Mutants of a minibinder against glyoxalase

The starting design was an 83-residue minibinder that laid its sixth strand alongside a strand of the target, a glyoxalase. All structures and outcomes described here came from computation, and none was measured in an experiment.

Target sequence: MKKLNWFNNVENRTHPWEGMGLTWLTTALNVPNVRAAVDFYTGAMGMVAIAELEGDDGEMMFARIRYRGTNFTINKEGWDSDLSGPQTSGSPTPFIFYMYVDDALALVDEMVQAGATVLNKPAEMFWGDLKARVKDPFGFIWDIAQKL

Starting design: GREFTYDPATRTVIIDVNGNTTSPVPVTGEPNVATLTNGDVVDVISRWDGDHLDTYMKSHPADRSEPRNWKYRLRKLDPDDDR

In silico complex, binder last:
């Protein structure tokens, strides 16, 4: 069996940056307005901002958002890469988040009240999830799922 | 990017700027000056505001480029909080 140096200690589940709320794999979202995105994910989706970075003029450049032990980041477009998010590009992303929640219908209603658009109405899937597909105001697509 | 790590045993933060780190900086609300391993100097004030640790930083690059101001806010993680 080939030994892979980057694959050492795979049974150790403690992240090397212990206490920072980091996960072993995370996604970086690019948006034109970081504070607006943070307000949506914390306000409408009930997530927690665990780190926020503001620059000289008080503009938020970066945030880390936690949901039930996992996290992702929100990044100001043009700050550290030439990548744009779907809000700016106008093109759909080639990925969809799949998110389990305790009450999918309630979350979809909260997201819509905060400006999201329903792409697929809630329906029971053959594998046992109640699922809706929702596009957030920043153009990212979420499958909101509840195990029945 | 900028990373801030809080150590509750020593009540200090370590500031990491693109892999250049400080020695631990006390979280006292008092001004501190730290030098990064690349020679950059940072003026730093760290203090608690409820369950958030706020760090105000003014960086002075060693190459004398324009100083920059940053505010980094960390939320205290509660191991019993499952959000």
């Amino acid at each position: 069996m080939k030994k892979l140096n980057w694959f050492n200690n795979v049974e150790n589940r403690t992240h090397p940056w212990e206490g920072m709320g980091l996960t072993w794999l995370t996604t970086a979202l690019n948006v034109p307005n970081v504070r607006a995105a943070v307000d949506f994910y914390t306000g409408a989706m009930g997530m927690v901002a665990i780190a926020e970075l503001e620059g000289d003029d008080g503009e938020m450049m970066f945030a880390r958002i936690r949901y039930r032990g996992t996290n992702f980041t929100i990044n100001k477009e043009g700050w550290d890469s030439d990548l744009s998010g779907p809000q700016t590009s106008g093109s759909p992303t080639p990925f969809i988040f799949y998110m389990y929640v305790d009450d999918a219908l309630a979350l979809v209603d909260e997201m819509v009240q905060a400006g999201a658009t329903v792409l697929n109405k809630p329906a029971e899937m053959f594998w046992g999830d109640l699922k809706a597909r929702v596009k957030d105001p920043f153009g990212f697509i979420w499958d909101i799922a509840q195990k029945l | 990017g900028r990373e801030f790590t809080y150590d509750p045993a020593t009540r200090t933060v370590i500031i990491d700027v693109n892999g250049n780190t400080t020695s631990p900086v006390p979280v006292t609300g008092e001004p501190n000056v730290a030098t990064l391993t690349n020679g950059d100097v940072v003026d730093v004030i760290s203090r608690w505001d409820g369950d958030h640790l706020d760090t105000y930083m003014k960086s002075h690059p060693a190459d004398r480029s324009e100083p920059r101001n940053w505010k980094y806010r960390l939320r205290k993680l509660d191991p019993d909080d499952d959000r």

The binder's Asn69, Lys71, Arg73 and Arg75 made backbone hydrogen bonds with the target's Asp56, Glu54, Glu52 and Ile50, respectively. Between them, Trp70 rested against the target's Leu53, Gly55 and Trp79, Tyr72 against its Ala51 and Leu53, and Leu74 against its Ala51. In the binder's tail, Leu77 met target Ile50, while Arg83 reached target Val48, Arg66 and Arg68. Each mutant was compared with its parent, the best design up to that point.

The first mutant combined R73P, L74K and R83E, and ranked far lower. No reliable pose emerged. Proline lacks the amide hydrogen used in strand pairing, lysine put a charge where leucine had covered target Ala51, and glutamate reversed a charge in the tail. Any of these could have contributed.

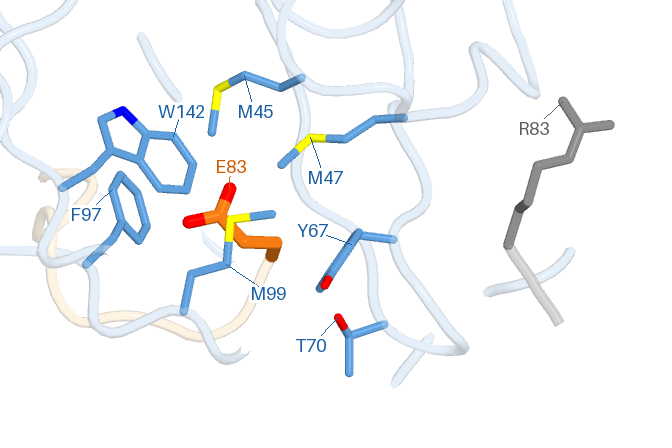
R83E, overlaid on the parent's pose, with the old side chain gray, the new one orange, and target Met45, Met47, Tyr67, Thr70, Phe97, Met99 and Trp142 blue. Only one of the repeated predictions is pictured each time, with dashes for its possible hydrogen bonds; the text counts only contacts that most of the models share.

With K71E, the modelled interface deteriorated sharply, again leaving no dependable pose. Lys71 had lain against target Glu54, so repulsion between two carboxylates was a likely cause.

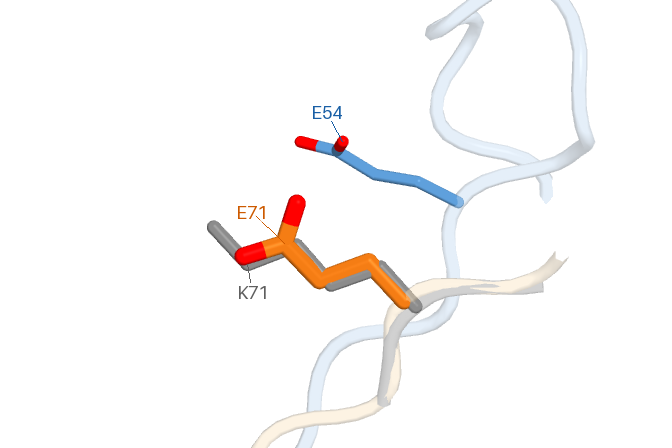
K71E beside target Glu54.

R68A ranked higher and became the parent. The binder's Arg68 had only grazed target Asp56, whereas alanine made a backbone hydrogen bond to it and the neighbouring Pro67 settled against it. Removing a long, poorly engaged side chain may have let this end of the strand approach more closely.

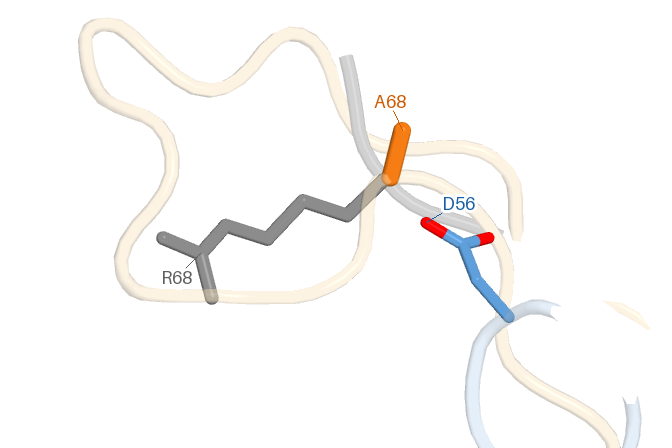
R68A beside target Asp56.

The G1K mutant was predicted to bind more weakly. The first residue exchanged a faint contact with target Asp80 for one with Trp17, against which the binder's Glu3 replaced Thr5. Target Asp56 lost its contact with Pro67 and a hydrogen bond from Asn69, suggesting that the change disturbed the fit well beyond the terminus.

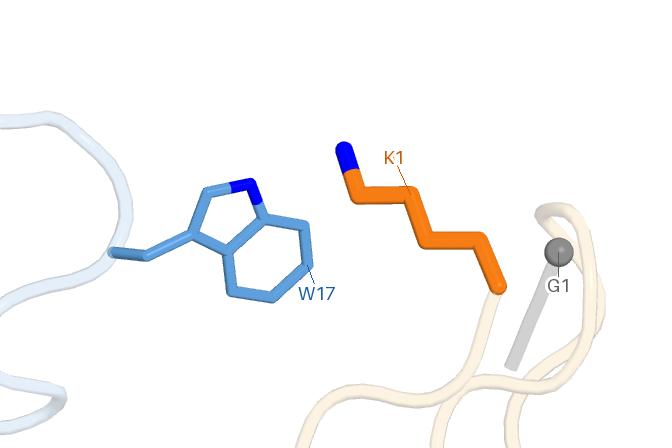
G1K near target Trp17, with the parent overlaid on the mutant's pose.

R2V improved the modelled interface and was kept. Arginine had leaned on target Trp79; valine only brushed Trp79 and Leu53, but the binder's Phe4 now reached Leu53. A compact, strand-favoring residue probably suited this nonpolar patch better than a long, charged one.

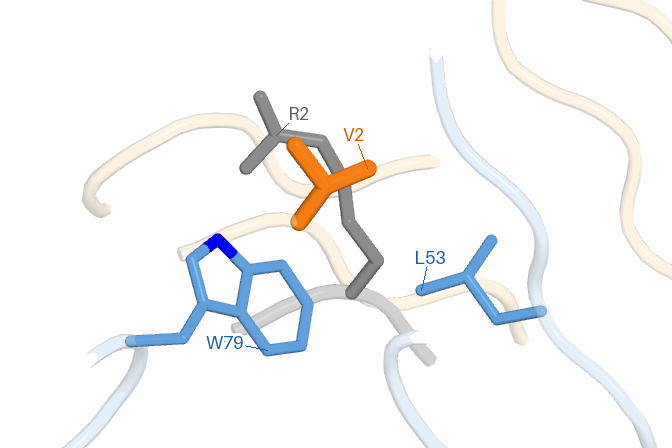
R2V with target Leu53 and Trp79.

The reversion A68R ranked far lower. Arginine again hardly reached target Asp56, and the alanine's backbone hydrogen bond disappeared. Although Asn69 gained contact with Asp56, Pro67 left it and Phe4 left target Leu53, consistent with a poor fit for arginine in this setting.

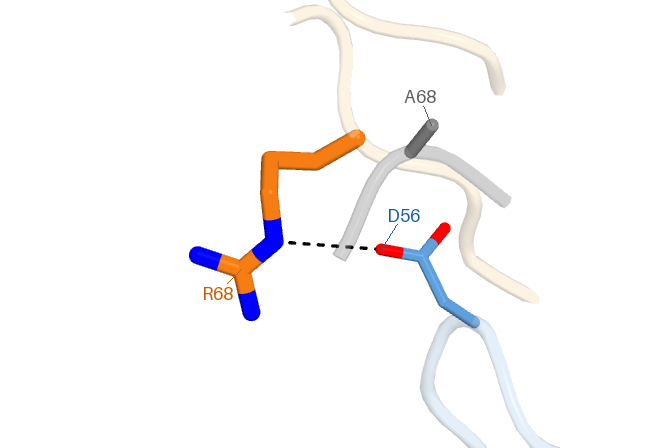
A68R beside target Asp56.

For R64G, predicted binding was much weaker. Neither residue at binder position 64 contacted the target steadily, yet Phe4 lost target Leu53, and Pro67 and Ala68 lost Asp56, while Leu74 gained Ala51. The effect was presumably indirect, through the loop leading into the sixth strand of this parent.

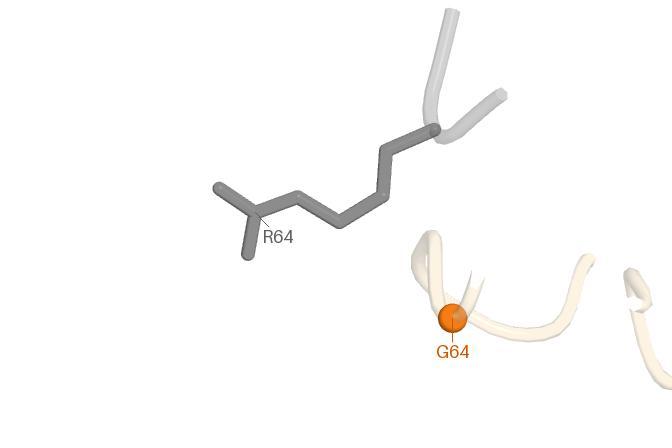
R64G, with the parent overlaid on the mutant's pose and no target residue near enough to show.

S59V ranked lower. This fifth-strand position had no lasting target contact before or after. The binder's Gly1 gained a backbone hydrogen bond to target Asp80, Val2 closed on target Leu53, and Glu3 formed a salt bridge with the target's Arg64. These gains apparently did not offset losing the same Phe4, Pro67 and Ala68 contacts.

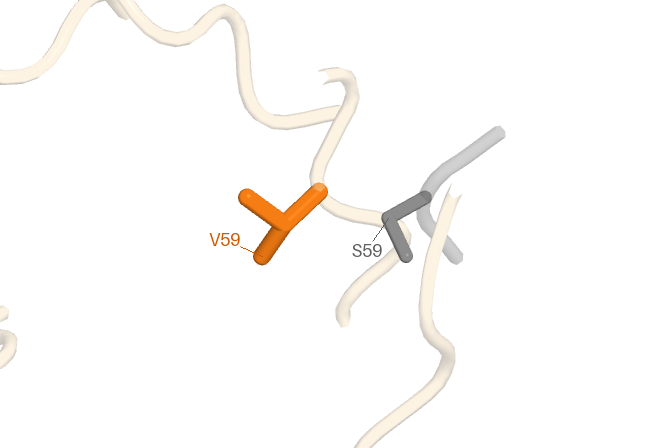
S59V, with no target residue near enough to show.

When S59V, R64G and A68R were combined, the modelled interface deteriorated, though less than with either of the latter two alone. The Phe4 and Pro67 contacts were lost again, but the binder's Arg68 now formed a salt bridge with target Asp56, which may have limited the damage.

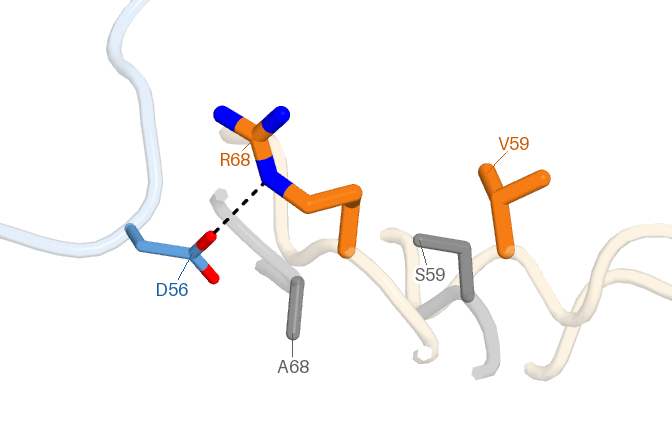
A68R and S59V with target Asp56.

Pairing F4V with A68R left the ranking essentially unchanged. The binder's Arg68 only skimmed target Asp56, and Pro67 moved off it. Val4 gave up target Leu53 and barely reached Met20, but Val2 took over Leu53, Thr5 met Met20, and Gly1 hydrogen-bonded to Asp80. Since A68R alone had been very costly, F4V appeared to compensate, perhaps by reseating the first strand.

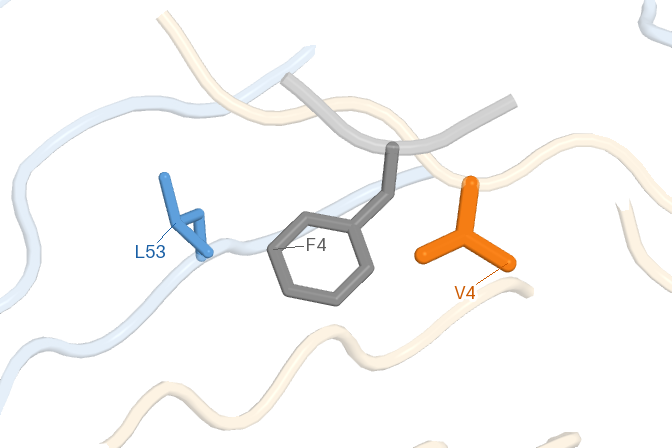
F4V beside target Leu53.

R11N was predicted to bind far more weakly. Phe4 lost target Leu53, and Pro67 and Ala68 lost target Asp56. Neither residue at this second-strand position engaged the target steadily, so the contacts did not reveal why.

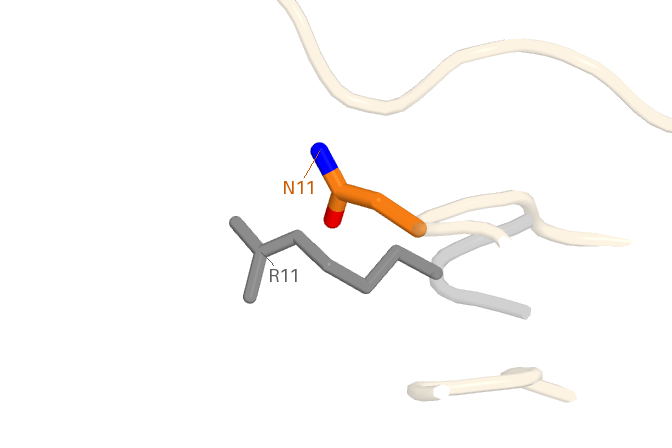
R11N, with the parent overlaid on the mutant's pose and no target residue near enough to show.

Together, R64G and A68R ranked far lower. The binder's Arg68 made only glancing contact with target Asp56 and Trp79, with no salt bridge to replace the alanine's hydrogen bond. Leu74 gained target Ala51, but the Phe4 and Pro67 contacts were gone.

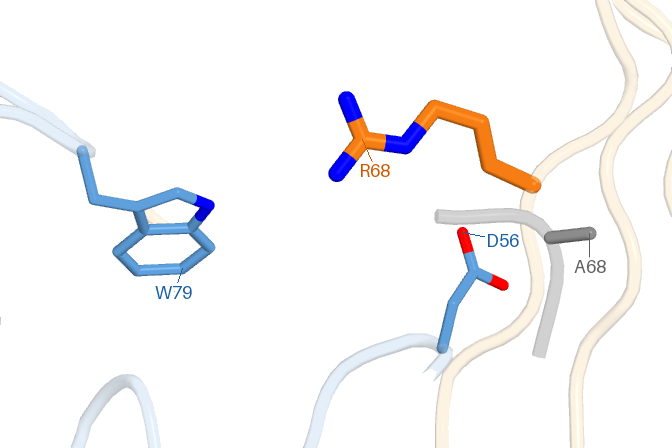
A68R with target Asp56 and Trp79.

The combination of F4V, S59V and A68R improved the modelled interface and became the parent. Despite losing the Pro67 contact, it joined the salt bridge between binder Arg68 and target Asp56 to the reseated first strand, with Gly1, Val2 and Thr5 on target Asp80, Leu53 and Met20. Only S59V separated it from the neutral F4V and A68R pair, so a mutation that had hurt alone helped here. The bridge had appeared only when Val59 was present, suggesting that valine helped position the arginine.

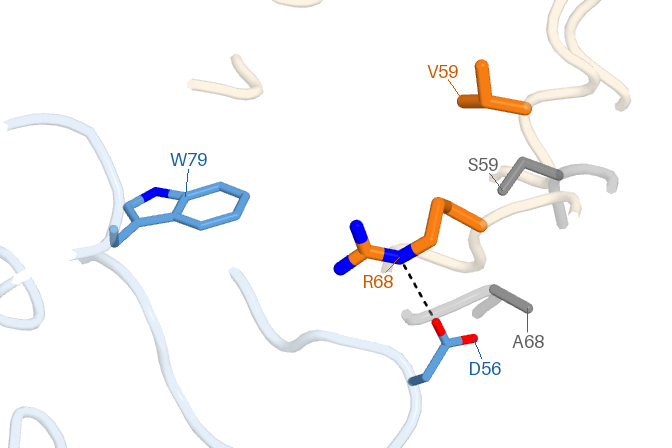
A68R and S59V with target Asp56 and Trp79.

The mutant carrying Y72N and L77V was predicted to bind more weakly. Tyr72 had covered target Ala51, Leu53 and Phe62, while asparagine merely brushed Glu52 and Leu53. Leu77 had lain on target Met20 and Ile50, while valine met Arg66 instead. Both mutations gave up hydrophobic contact, and their shares of the loss could not be separated.

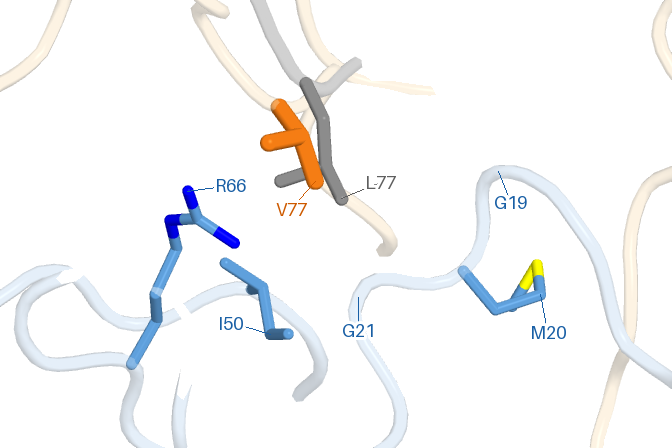
L77V with target Gly19, Met20, Gly21, Ile50 and Arg66.

E3F with R64G ranked higher, and both were carried forward. The binder's Glu3 had formed a salt bridge with the target's Arg64, whereas neither Phe3 nor Gly64 held a steady contact. Asn69 gained contact with target Asp56, but Tyr72 lost Phe62 and Leu74 lost Ala51. These changes did not readily explain the gain, and neither mutation could be credited alone.

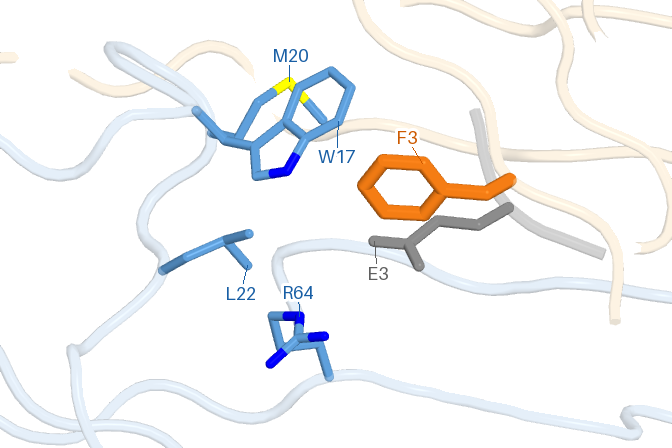
E3F with target Trp17, Met20, Leu22 and Arg64.

With T5V, R75G and R83K, the modelled interface deteriorated. Val5 kept the threonine's contacts with target Trp17 and Met20. Gly75 preserved backbone pairing with target Ile50 but lost the packing against Val48 and Ile50. Lys83 also left Val48, and hydrogen-bonded to the target's Arg68 instead of Arg66. The binder's Lys76 moved onto Val48 and, with Asp78, bonded to Arg66. Lost packing and a more flexible strand were plausible costs, though no mutation was isolated.

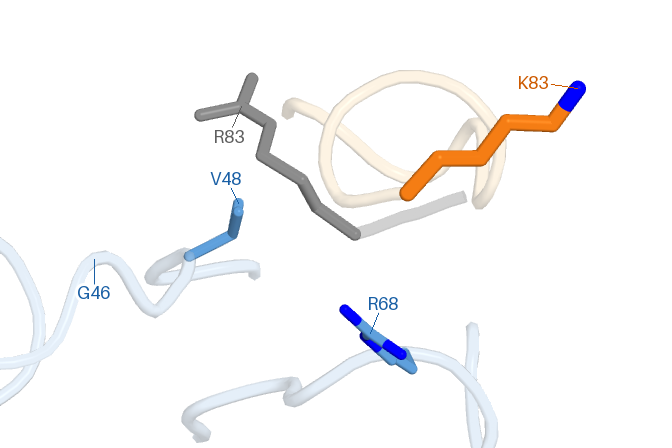
R83K with target Gly46, Val48 and Arg68.

F3R ranked about level with the parent, which was retained. Phenylalanine had made no steady contact and arginine only grazed target Trp17 and Leu22, suggesting that an aromatic ring was not needed here.

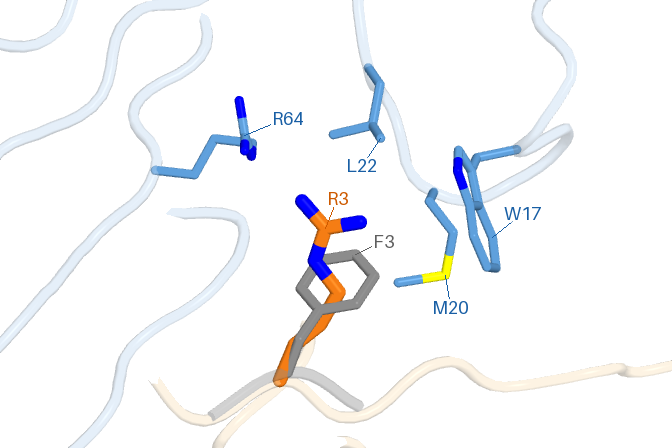
F3R with target Trp17, Met20, Leu22 and Arg64.

The best design overall carried R2V, E3F, F4V, S59V and R64G. It ranked far higher than the start, and its interface was predicted with confidence.

Final design: GVFVTYDPATRTVIIDVNGNTTSPVPVTGEPNVATLTNGDVVDVISRWDGDHLDTYMKVHPADGSEPRNWKYRLRKLDPDDDR

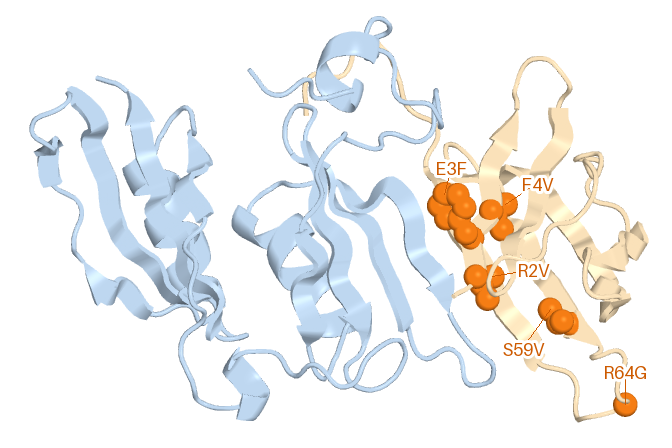
The final complex, with the target pale blue, the binder pale orange, and side chains that differ from the start as orange spheres.

The predictions favored a binder strand paired with the target's Ile50 to Asp56 through the backbones of Asn69, Lys71, Arg73 and Arg75. Large hydrophobic side chains accompanied that pairing: Trp70 and Tyr72 around target Leu53, Leu74 on Met20, and Leu77 on Met20 and Ile50. The long side chains of Arg75 and Arg83 covered target Val48, while compact Val2 and Thr5 extended the interface to target Leu53, Trp17 and Met20. Opposite target Asp56, binder position 68 favored alanine, or a salt-bridging arginine when Val4 and Val59 were both present.

The models disfavored an acid facing target Glu54, lysine at binder position 1 and asparagine at 11. They also disfavored combinations that put proline or glycine in the pairing strand or shortened Tyr72 and Leu77. Val59 and Gly64 each hurt alone yet belonged to the highest-ranked design, so their predicted value depended on the rest of the binder.